A glutamate lies among the nonpolar side chains on a helical face of the target, a Spo0A C-terminal domain-containing protein from a Clostridiales bacterium. A 94-residue minibinder meets this face mainly with its second and fourth helices.

Target sequence: MHMRNSYATAVSLGGNTSKCGYSYLASSGEIIVGLGYFPRNELNEKVYKPVAAIYRTKPHLVAREIARAVEEIWEHGDRERLRDVLGHKIIDKPTPAEVMQALANYIAEGERVIM

Starting binder: SETFKQFIEDVRRELREEIDEAKDPRQVIIAILAAARIARERAKELKRRGELDVDAIMEEIKKLLKELLPPGIEVSPEFLETVRRFFENVKKEN

Modelled complex:
């Protein structure tokens, strides 16, 4: 039994959590943990395409909505919670890739750190 | 084998727990992904014993999903390929 729910973690970051990018972000975190590594140069093939297939949309729209969710978290979300999930102090707005990687590490905590 | 049977029972339990916590169809899909990644960690024992058979695992997962998924929720071939990758990556690791 894992201790951390990916969707609950994503929405805990705050902002307008009804945006579909929050579900995409949660799914991306699960996929990255399941892959066992962060596919830095393969995000479209290994993350965005699978998420797009799940939600019946296009990979570029998945990427866009994740980026919009990260913007929403930064502008209107809980900075303390974001710091907890990222695991370090925040100076500048994190990139979508940084948030996806951090979420994956966060939900895998107590199992294995990948990336 | 008994190790494989126990593995499948663990996967069933994980899937049921995750799906029962889901509140809408999107969360059901995320729940399946969560159960699959947890199952991937358990599959490492099958690999250590020389019993990791990804095709067999995927056939059992398809049966479990048919049994456990709420009505009206279907998974695509692309989704199943994503889940298969989780177990294929265990096979490739040293």
């Amino acid at each position: 039994m894992h201790m951390r729910n990916s969707y609950a973690t994503a929405v805990s970051l705050g902002g307008n959590t009804s945006k579909c990018g929050y579900s995409y972000l949660a799914s991306s975190g699960e996929i990255i943990v399941g892959l066992g590594y962060f596919p830095r140069n393969e995000l479209n093939e290994k993350v965005y395409k699978p998420v797009a297939a799940i939600y019946r949309t296009k990979p570029h729209l998945v990427a866009r909505e994740i980026a919009r969710a990260v913007e929403e978290i930064w502008e209107h979300g809980d900075r303390e919670r974001l710091r907890d999930v990222l695991g370090h102090k925040i100076i500048d707005k994190p990139t979508p890739a940084e948030v996806m990687q951090a979420l994956a590490n966060y939900i895998a905590e107590g199992e294995r750190v990948i990336m | 084998s008994e190790t494989f049977k126990q593995f499948i029972e663990d996967v069933r339990r994980e899937l049921r727990e995750e799906i029962d916590e889901a509140k809408d169809p999107r969360q059901v899909i995320i729940a399946i992904l969560a159960a699959a990644r947890i199952a991937r960690e358990r599959a490492k024992e099958l690999k250590r014993r020389g019993e990791l058979d990804v095709d067999a695992i995927m056939e059992e997962i398809k049966k479990l999903l048919k049994e456990l998924l709420p009505p009206g929720i279907e998974v695509s071939p692309e989704f199943l390929e994503t889940v298969r990758r989780f177990f294929e990556n265990v096979k490739k690791e040293n």

Every structure and binding effect here is predicted by computation, not measured in a laboratory. Each step alters the binder and is compared with the working design, the best one so far.

## Step 1: Position 82

Problem: Binder Thr82, in helix 4, rests against the target's Ile31 and Pro50. What does p.Thr82Ser do?

Solution: The swap is predicted to be severely damaging and is dropped. No reliable bound arrangement emerges. Serine keeps the hydroxyl but lacks threonine's methyl group, which probably fills space against these nonpolar neighbours.

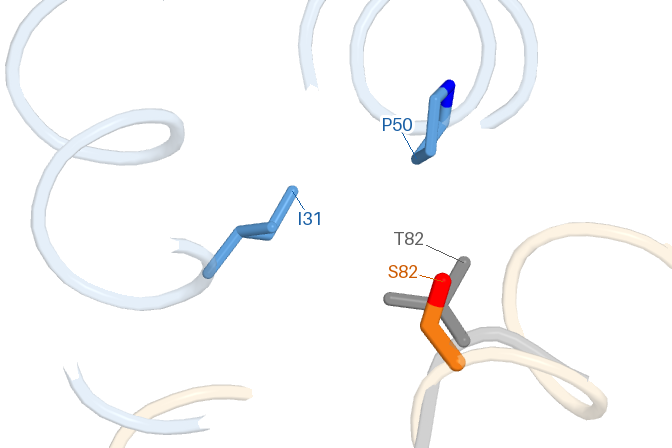
The p.Thr82Ser swap beside target Ile31 and Pro50, with the old side chain gray, the new one orange and target residues blue. Here and below, any dashes link polar atoms that lie close in one sampled model; the text goes by what most predictions agree on, which may be fewer bonds.

## Step 2: Position 86

Problem: One turn along, binder Phe86 covers target Ile31 and Gly34. How does p.Phe86Lys fare?

Solution: Predicted binding is sharply reduced, so Phe86 stays. The variant has no dependable placement on the target. Glycine leaves a bare patch of helix that a flat ring can cover, and a flexible, charged lysine is likely a poor substitute.

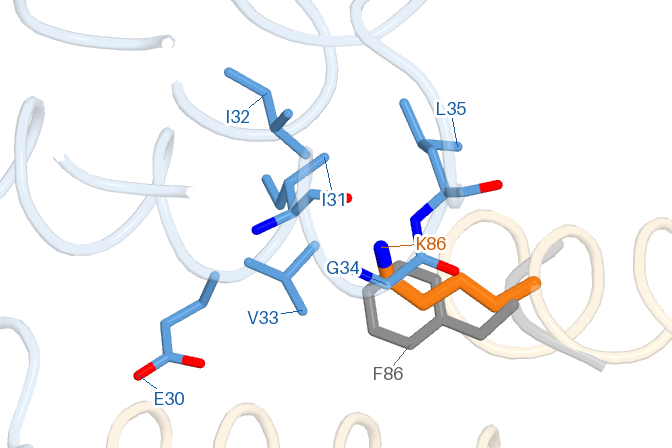
The p.Phe86Lys variant laid onto the earlier pose, near target Glu30 to Leu35.

## Step 3: Position 64

Problem: Binder Leu64, in helix 3, has no lasting contact with the target. Does p.Leu64Phe matter?

Solution: The variant is expected to be a weaker binder and is set aside. Phe64 makes no lasting target contact either, so the interface offers no explanation. The larger ring may disturb the binder's own packing.

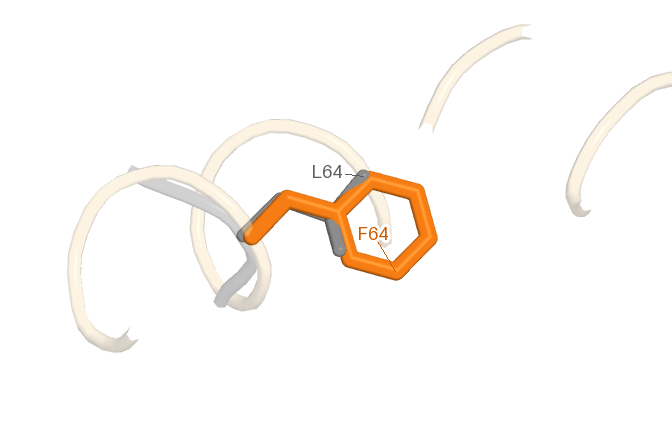
The p.Leu64Phe swap, with no target residue close enough to draw.

## Step 4: Positions 30 and 85

Problem: Binder Ile30, in helix 2, leans on target Tyr7, while binder Arg85 grazes target Leu35, Glu45, Lys46 and Pro50. What follows from p.Ile30His with p.Arg85Phe?

Solution: Together they are predicted to be very harmful, and neither is kept. The complex cannot be modelled with confidence. Polar histidine may suit the tyrosine contact less well than isoleucine, but either swap could be responsible.

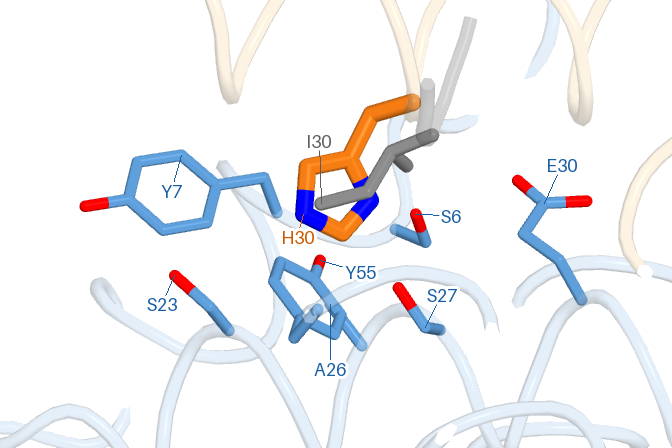
The p.Ile30His swap among target Tyr7, Ser23, Ala26, Ser27 and Glu30.

## Step 5: Positions 42 and 86

Problem: Binder Arg42, in helix 2, forms no persistent target contact, and Phe86 lies on target Ile31 and Gly34. What is the effect of p.Arg42Gly with p.Phe86Trp?

Solution: Predicted binding is reduced, and both are discarded. Trp86 keeps the old partners and adds target Glu30. Binder Arg26 and Ile29 gain contacts, but Leu33 and Thr82 lose target Ile31, and Arg37 loses target Ile107. The bigger ring may displace its neighbours, or glycine may loosen helix 2; the two effects cannot be separated.

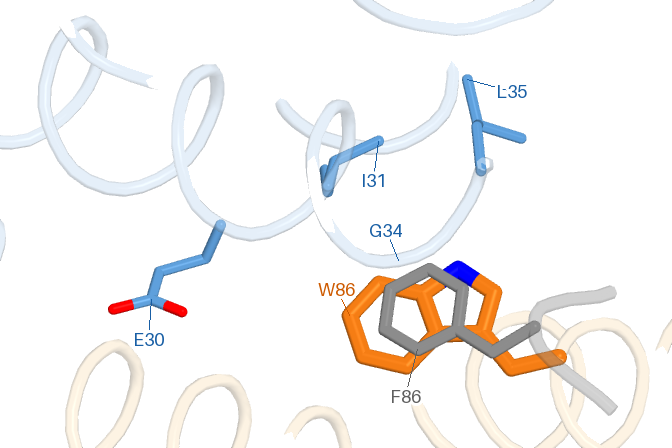
The p.Phe86Trp swap beside target Glu30, Ile31, Gly34 and Leu35.

## Step 6: Position 34

Problem: Binder Ala34, in helix 2, only brushes target Glu30. What happens with p.Ala34Leu?

Solution: A much weaker binder is expected, so alanine remains. Leu34 merely skims target Met3, Arg4, Asn5 and Glu30. Binder Arg37 gains a hydrogen bond to the target's Arg4 backbone but stops packing against Glu30, while binder Ile38 and Glu41 pick up contacts. Leucine plausibly brings nonpolar bulk into polar surroundings without finding a snug fit.

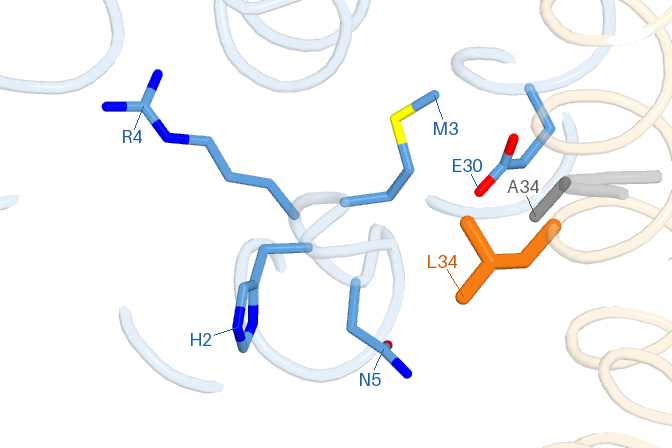
The p.Ala34Leu swap near target His2 to Asn5 and Glu30.

## Step 7: Position 37

Problem: Binder Arg37, in helix 2, lies against target Glu30, Val33 and Ile107 and forms salt bridges with Glu30 and Glu111. What does p.Arg37Leu do?

Solution: This swap is predicted to be highly damaging and goes no further. No trustworthy complex is obtained. Arginine offers both a hydrocarbon stem for packing and a positive tip for the glutamates, and leucine probably lacks the reach as well as the charge.

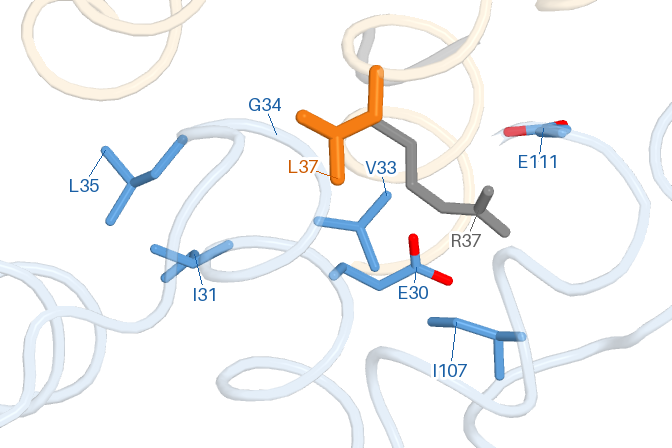
The p.Arg37Leu variant laid onto the earlier pose, near target Glu30, Val33, Ile107 and Glu111.

## Step 8: Position 40

Problem: Binder Arg40, in helix 2, touches target Gly34, hydrogen-bonds to its backbone and sits near target Arg112. How does p.Arg40Gln fare?

Solution: Predicted binding is greatly improved, and this variant becomes the working design. Gln40 retains both interactions with Gly34 and adds a hydrogen bond to Arg112. The likely reason is that a neutral amide replaces repulsion between positive charges with a favorable contact. Elsewhere, binder Arg26 gains target Cys20 and Ser23, and Ile29 gains target Tyr55, while Leu33 leaves target Ile31 and Asn89 loses its bond to the target's Leu35 backbone.

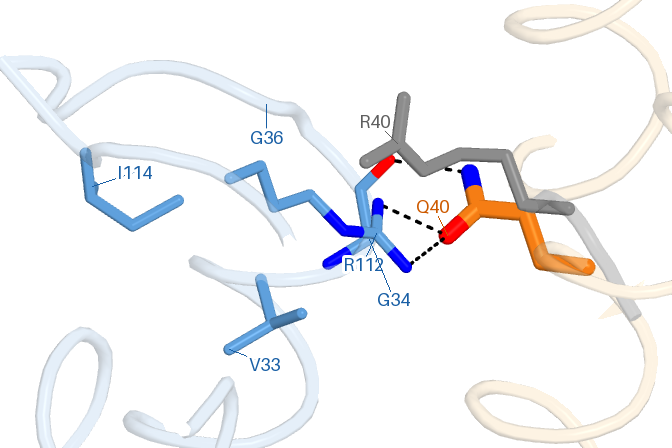
The p.Arg40Gln swap beside target Val33, Gly34 and Arg112.

## Step 9: Position 18

Problem: In the working design, binder Glu18 of helix 1 hydrogen-bonds to target Asn5. What comes of p.Glu18Asp?

Solution: The swap is predicted to be harmful and is not adopted. Asp18 touches target Met3 instead, and binder Ile30 loses target Ala26. Aspartate has the same charge but is one carbon shorter, probably too short for the hydrogen bond.

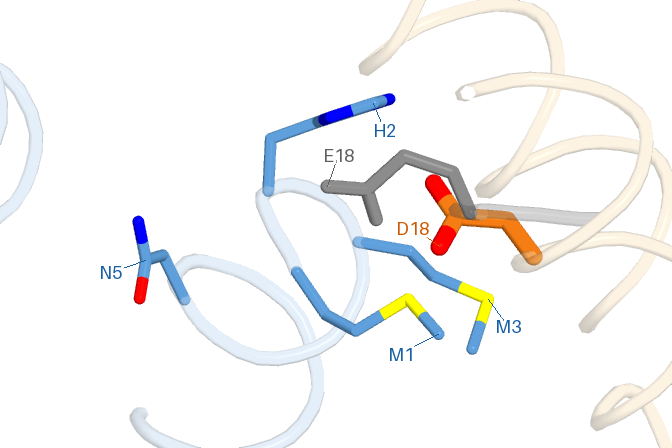
The p.Glu18Asp swap near target Met1, His2, Met3 and Asn5.

## Step 10: Position 33

Problem: Binder Leu33, in helix 2, nestles against target Ser27, Glu30 and Ile54. How does its isomer compare in p.Leu33Ile?

Solution: The variant is expected to be a far weaker binder, so Leu33 is retained. Its position on the target becomes uncertain. Isoleucine branches closer to the backbone, suggesting that this spot depends on shape as well as hydrophobicity.

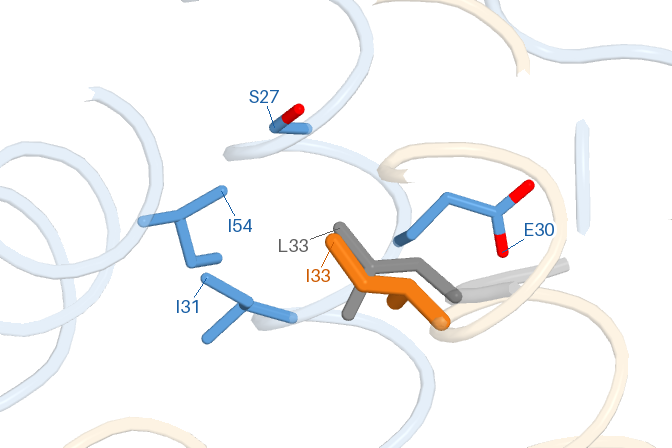
The p.Leu33Ile swap among target Ser27, Glu30, Ile31 and Ile54.

## Step 11: Position 27

Problem: Binder Gln27, in helix 2, lies against target Tyr7. What does p.Gln27Val change?

Solution: Predicted binding is strongly reduced, and glutamine stays. Val27 still touches Tyr7, but binder Arg26 loses target Cys20, and Ile29 loses target Ile54 and Tyr55. The short, branched valine may shift how this end of the helix sits.

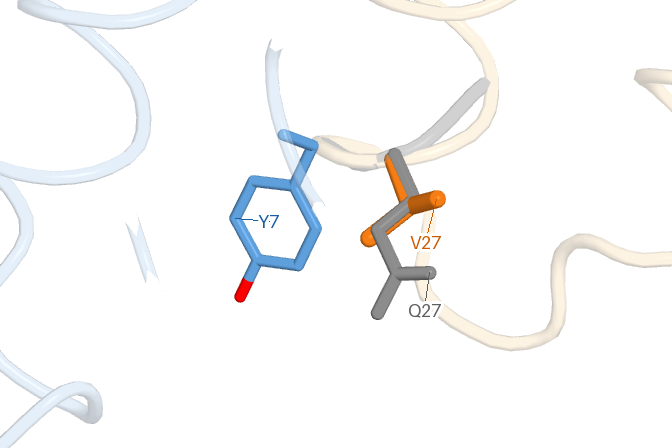
The p.Gln27Val swap beside target Tyr7.

## Step 12: Positions 16 and 34

Problem: Binder Arg16, in helix 1, has no regular target partner, and Ala34 lightly touches target Glu30. What results from p.Arg16Glu with p.Ala34Gln?

Solution: The pair is predicted to be tolerated, with binding about unchanged, and is not carried forward. Glu16 also lacks a partner. Gln34 sits against target Asn5 and Glu30 and hydrogen-bonds to the Ser6 backbone, while binder Arg37 bonds to the target's Arg4 backbone. A polar side chain may suit this space better than leucine, although the second swap clouds the comparison.

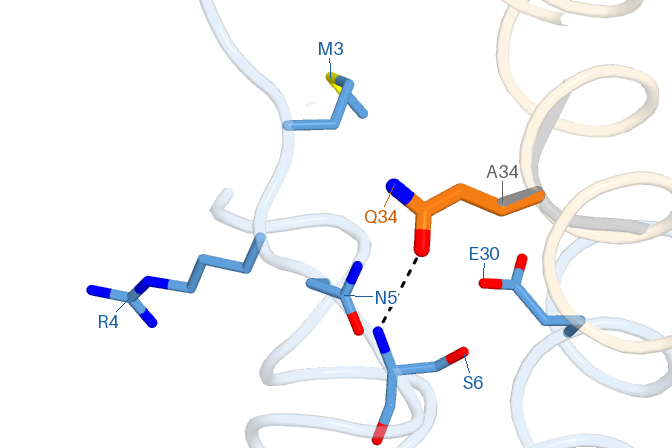
The p.Ala34Gln swap near target Met3 to Ser6 and Glu30.

## Step 13: Positions 26 and 60

Problem: Binder Arg26, in helix 2, contacts target Cys20, Ser23 and Tyr55, whereas Glu60, in helix 3, has no stable target contact. How do p.Arg26Asp and p.Glu60Leu fare together?

Solution: They are predicted to be advantageous, and both join the working design. Asp26 gives up Cys20, stays against Ser23 and Tyr55, and gains a hydrogen bond to Ser23. Leu60 remains without a target partner. The new bond may help, as may leucine's effect on the binder's fold, but neither swap is tested alone.

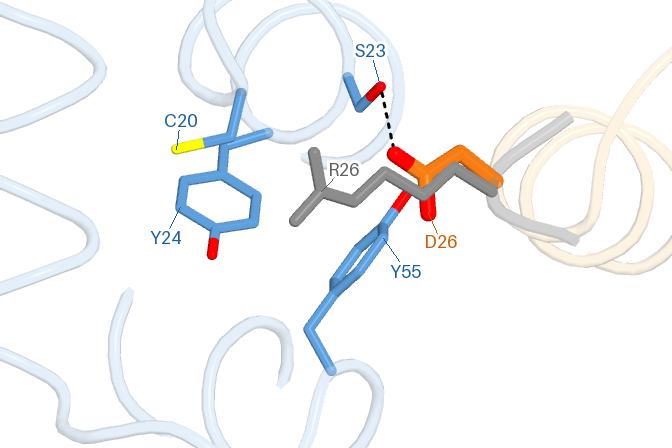
The p.Arg26Asp swap among target Cys20, Ser23, Tyr24 and Tyr55.

## Step 14: Positions 29 and 78

Problem: Binder Ile29, in helix 2, presses on target Ile54 and Tyr55, and Glu78, in helix 4, touches target Ala53. What follows from p.Ile29Thr with p.Glu78Pro?

Solution: A much weaker binder is expected, and both are dropped. No convincing bound arrangement appears. Threonine offers less nonpolar surface and proline constrains the backbone, so either could contribute.

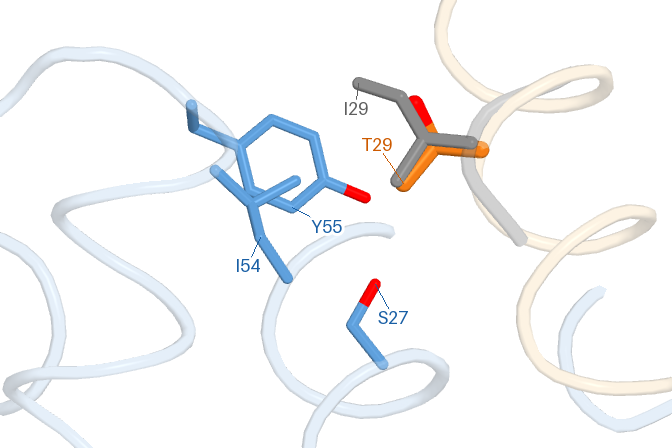
The p.Ile29Thr swap laid onto the earlier pose, near target Ser27, Ile54 and Tyr55.

## Step 15: Positions 5 and 78

Problem: Binder Lys5, in helix 1, makes no sustained target contact, and Glu78 meets target Ala53. What about p.Lys5Glu with p.Glu78Pro?

Solution: This combination is predicted to be very damaging and is left behind. The binder again lacks a reliable placement. Suspicion falls on the proline shared with the previous step, though the charge reversal may also matter.

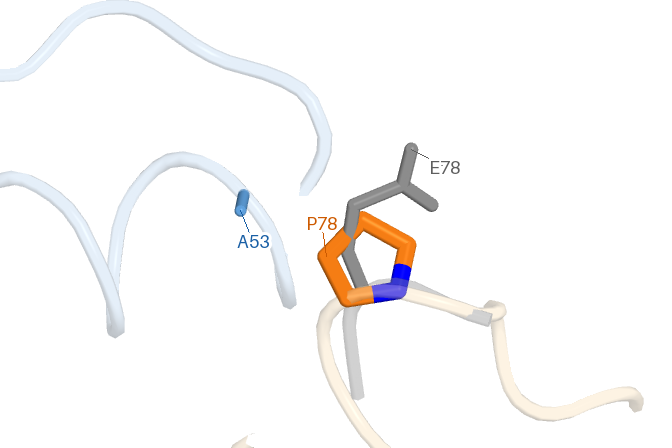
The p.Glu78Pro swap laid onto the earlier pose, beside target Ala53.

## Step 16: Position 78

Problem: With binder Glu78 resting on target Ala53, what does p.Glu78Pro do alone?

Solution: Predicted binding is greatly reduced, so Glu78 stays. Pro78 still touches Ala53, but binder Gln40 loses its hydrogen bond to target Arg112, and Asn89 loses one to the target's Gly34 backbone. Proline may alter how helix 4 sits, with distant consequences. It could account for much of the loss in the previous two steps, leaving their other swaps unresolved.

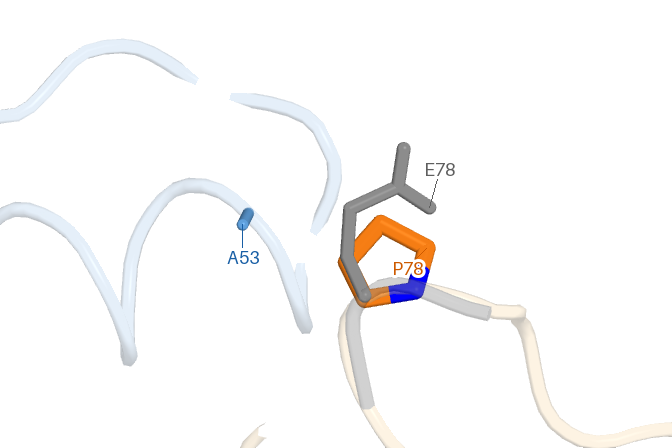
The p.Glu78Pro swap beside target Ala53.

## What the target wants

The best design comes from step 13 and carries p.Arg26Asp, p.Arg40Gln and p.Glu60Leu. It is expected to be a much stronger binder than the starting one.

Final binder: SETFKQFIEDVRRELREEIDEAKDPDQVIIAILAAARIAQERAKELKRRGELDVDAIMELIKKLLKELLPPGIEVSPEFLETVRRFFENVKKEN

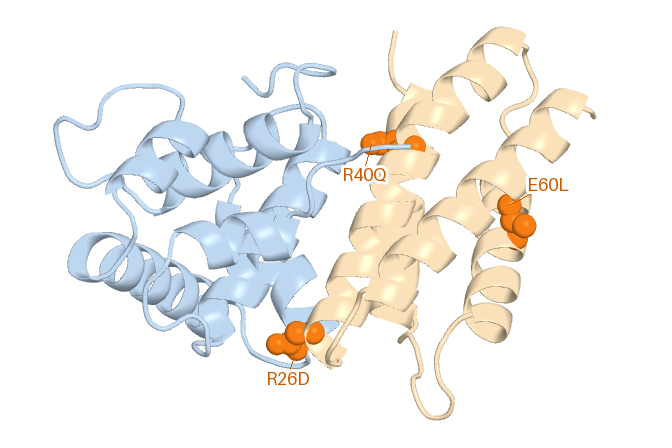
The final complex, with the target pale blue, the binder pale orange and side chains that differ from the start as orange spheres.

The predictions favor closely fitted packing around target Ile31, Gly34 and Ile54, supplied by binder Leu33, Thr82 and Phe86, with Phe79 alongside. Binder Ile29 covers target Ile54 and Tyr55, and Gln27 and Ile30 meet target Tyr7, though the binder's Ile29 and Ile30 are never changed alone.

Among polar contacts, they favor a long, positive binder Arg37 against target Glu30, a neutral Gln40 between target Gly34 and Arg112, and the reach of glutamate at binder position 18. Binder Asp26 beside target Ser23 is favored in company with Leu60.

They disfavor a positive charge at binder position 40, lysine at 86, leucine at 34 or 37, phenylalanine at 64 and proline at 78. They also warn against isoleucine at 33, valine at 27 and serine at 82, where even a modest change in side-chain shape carries a large predicted cost.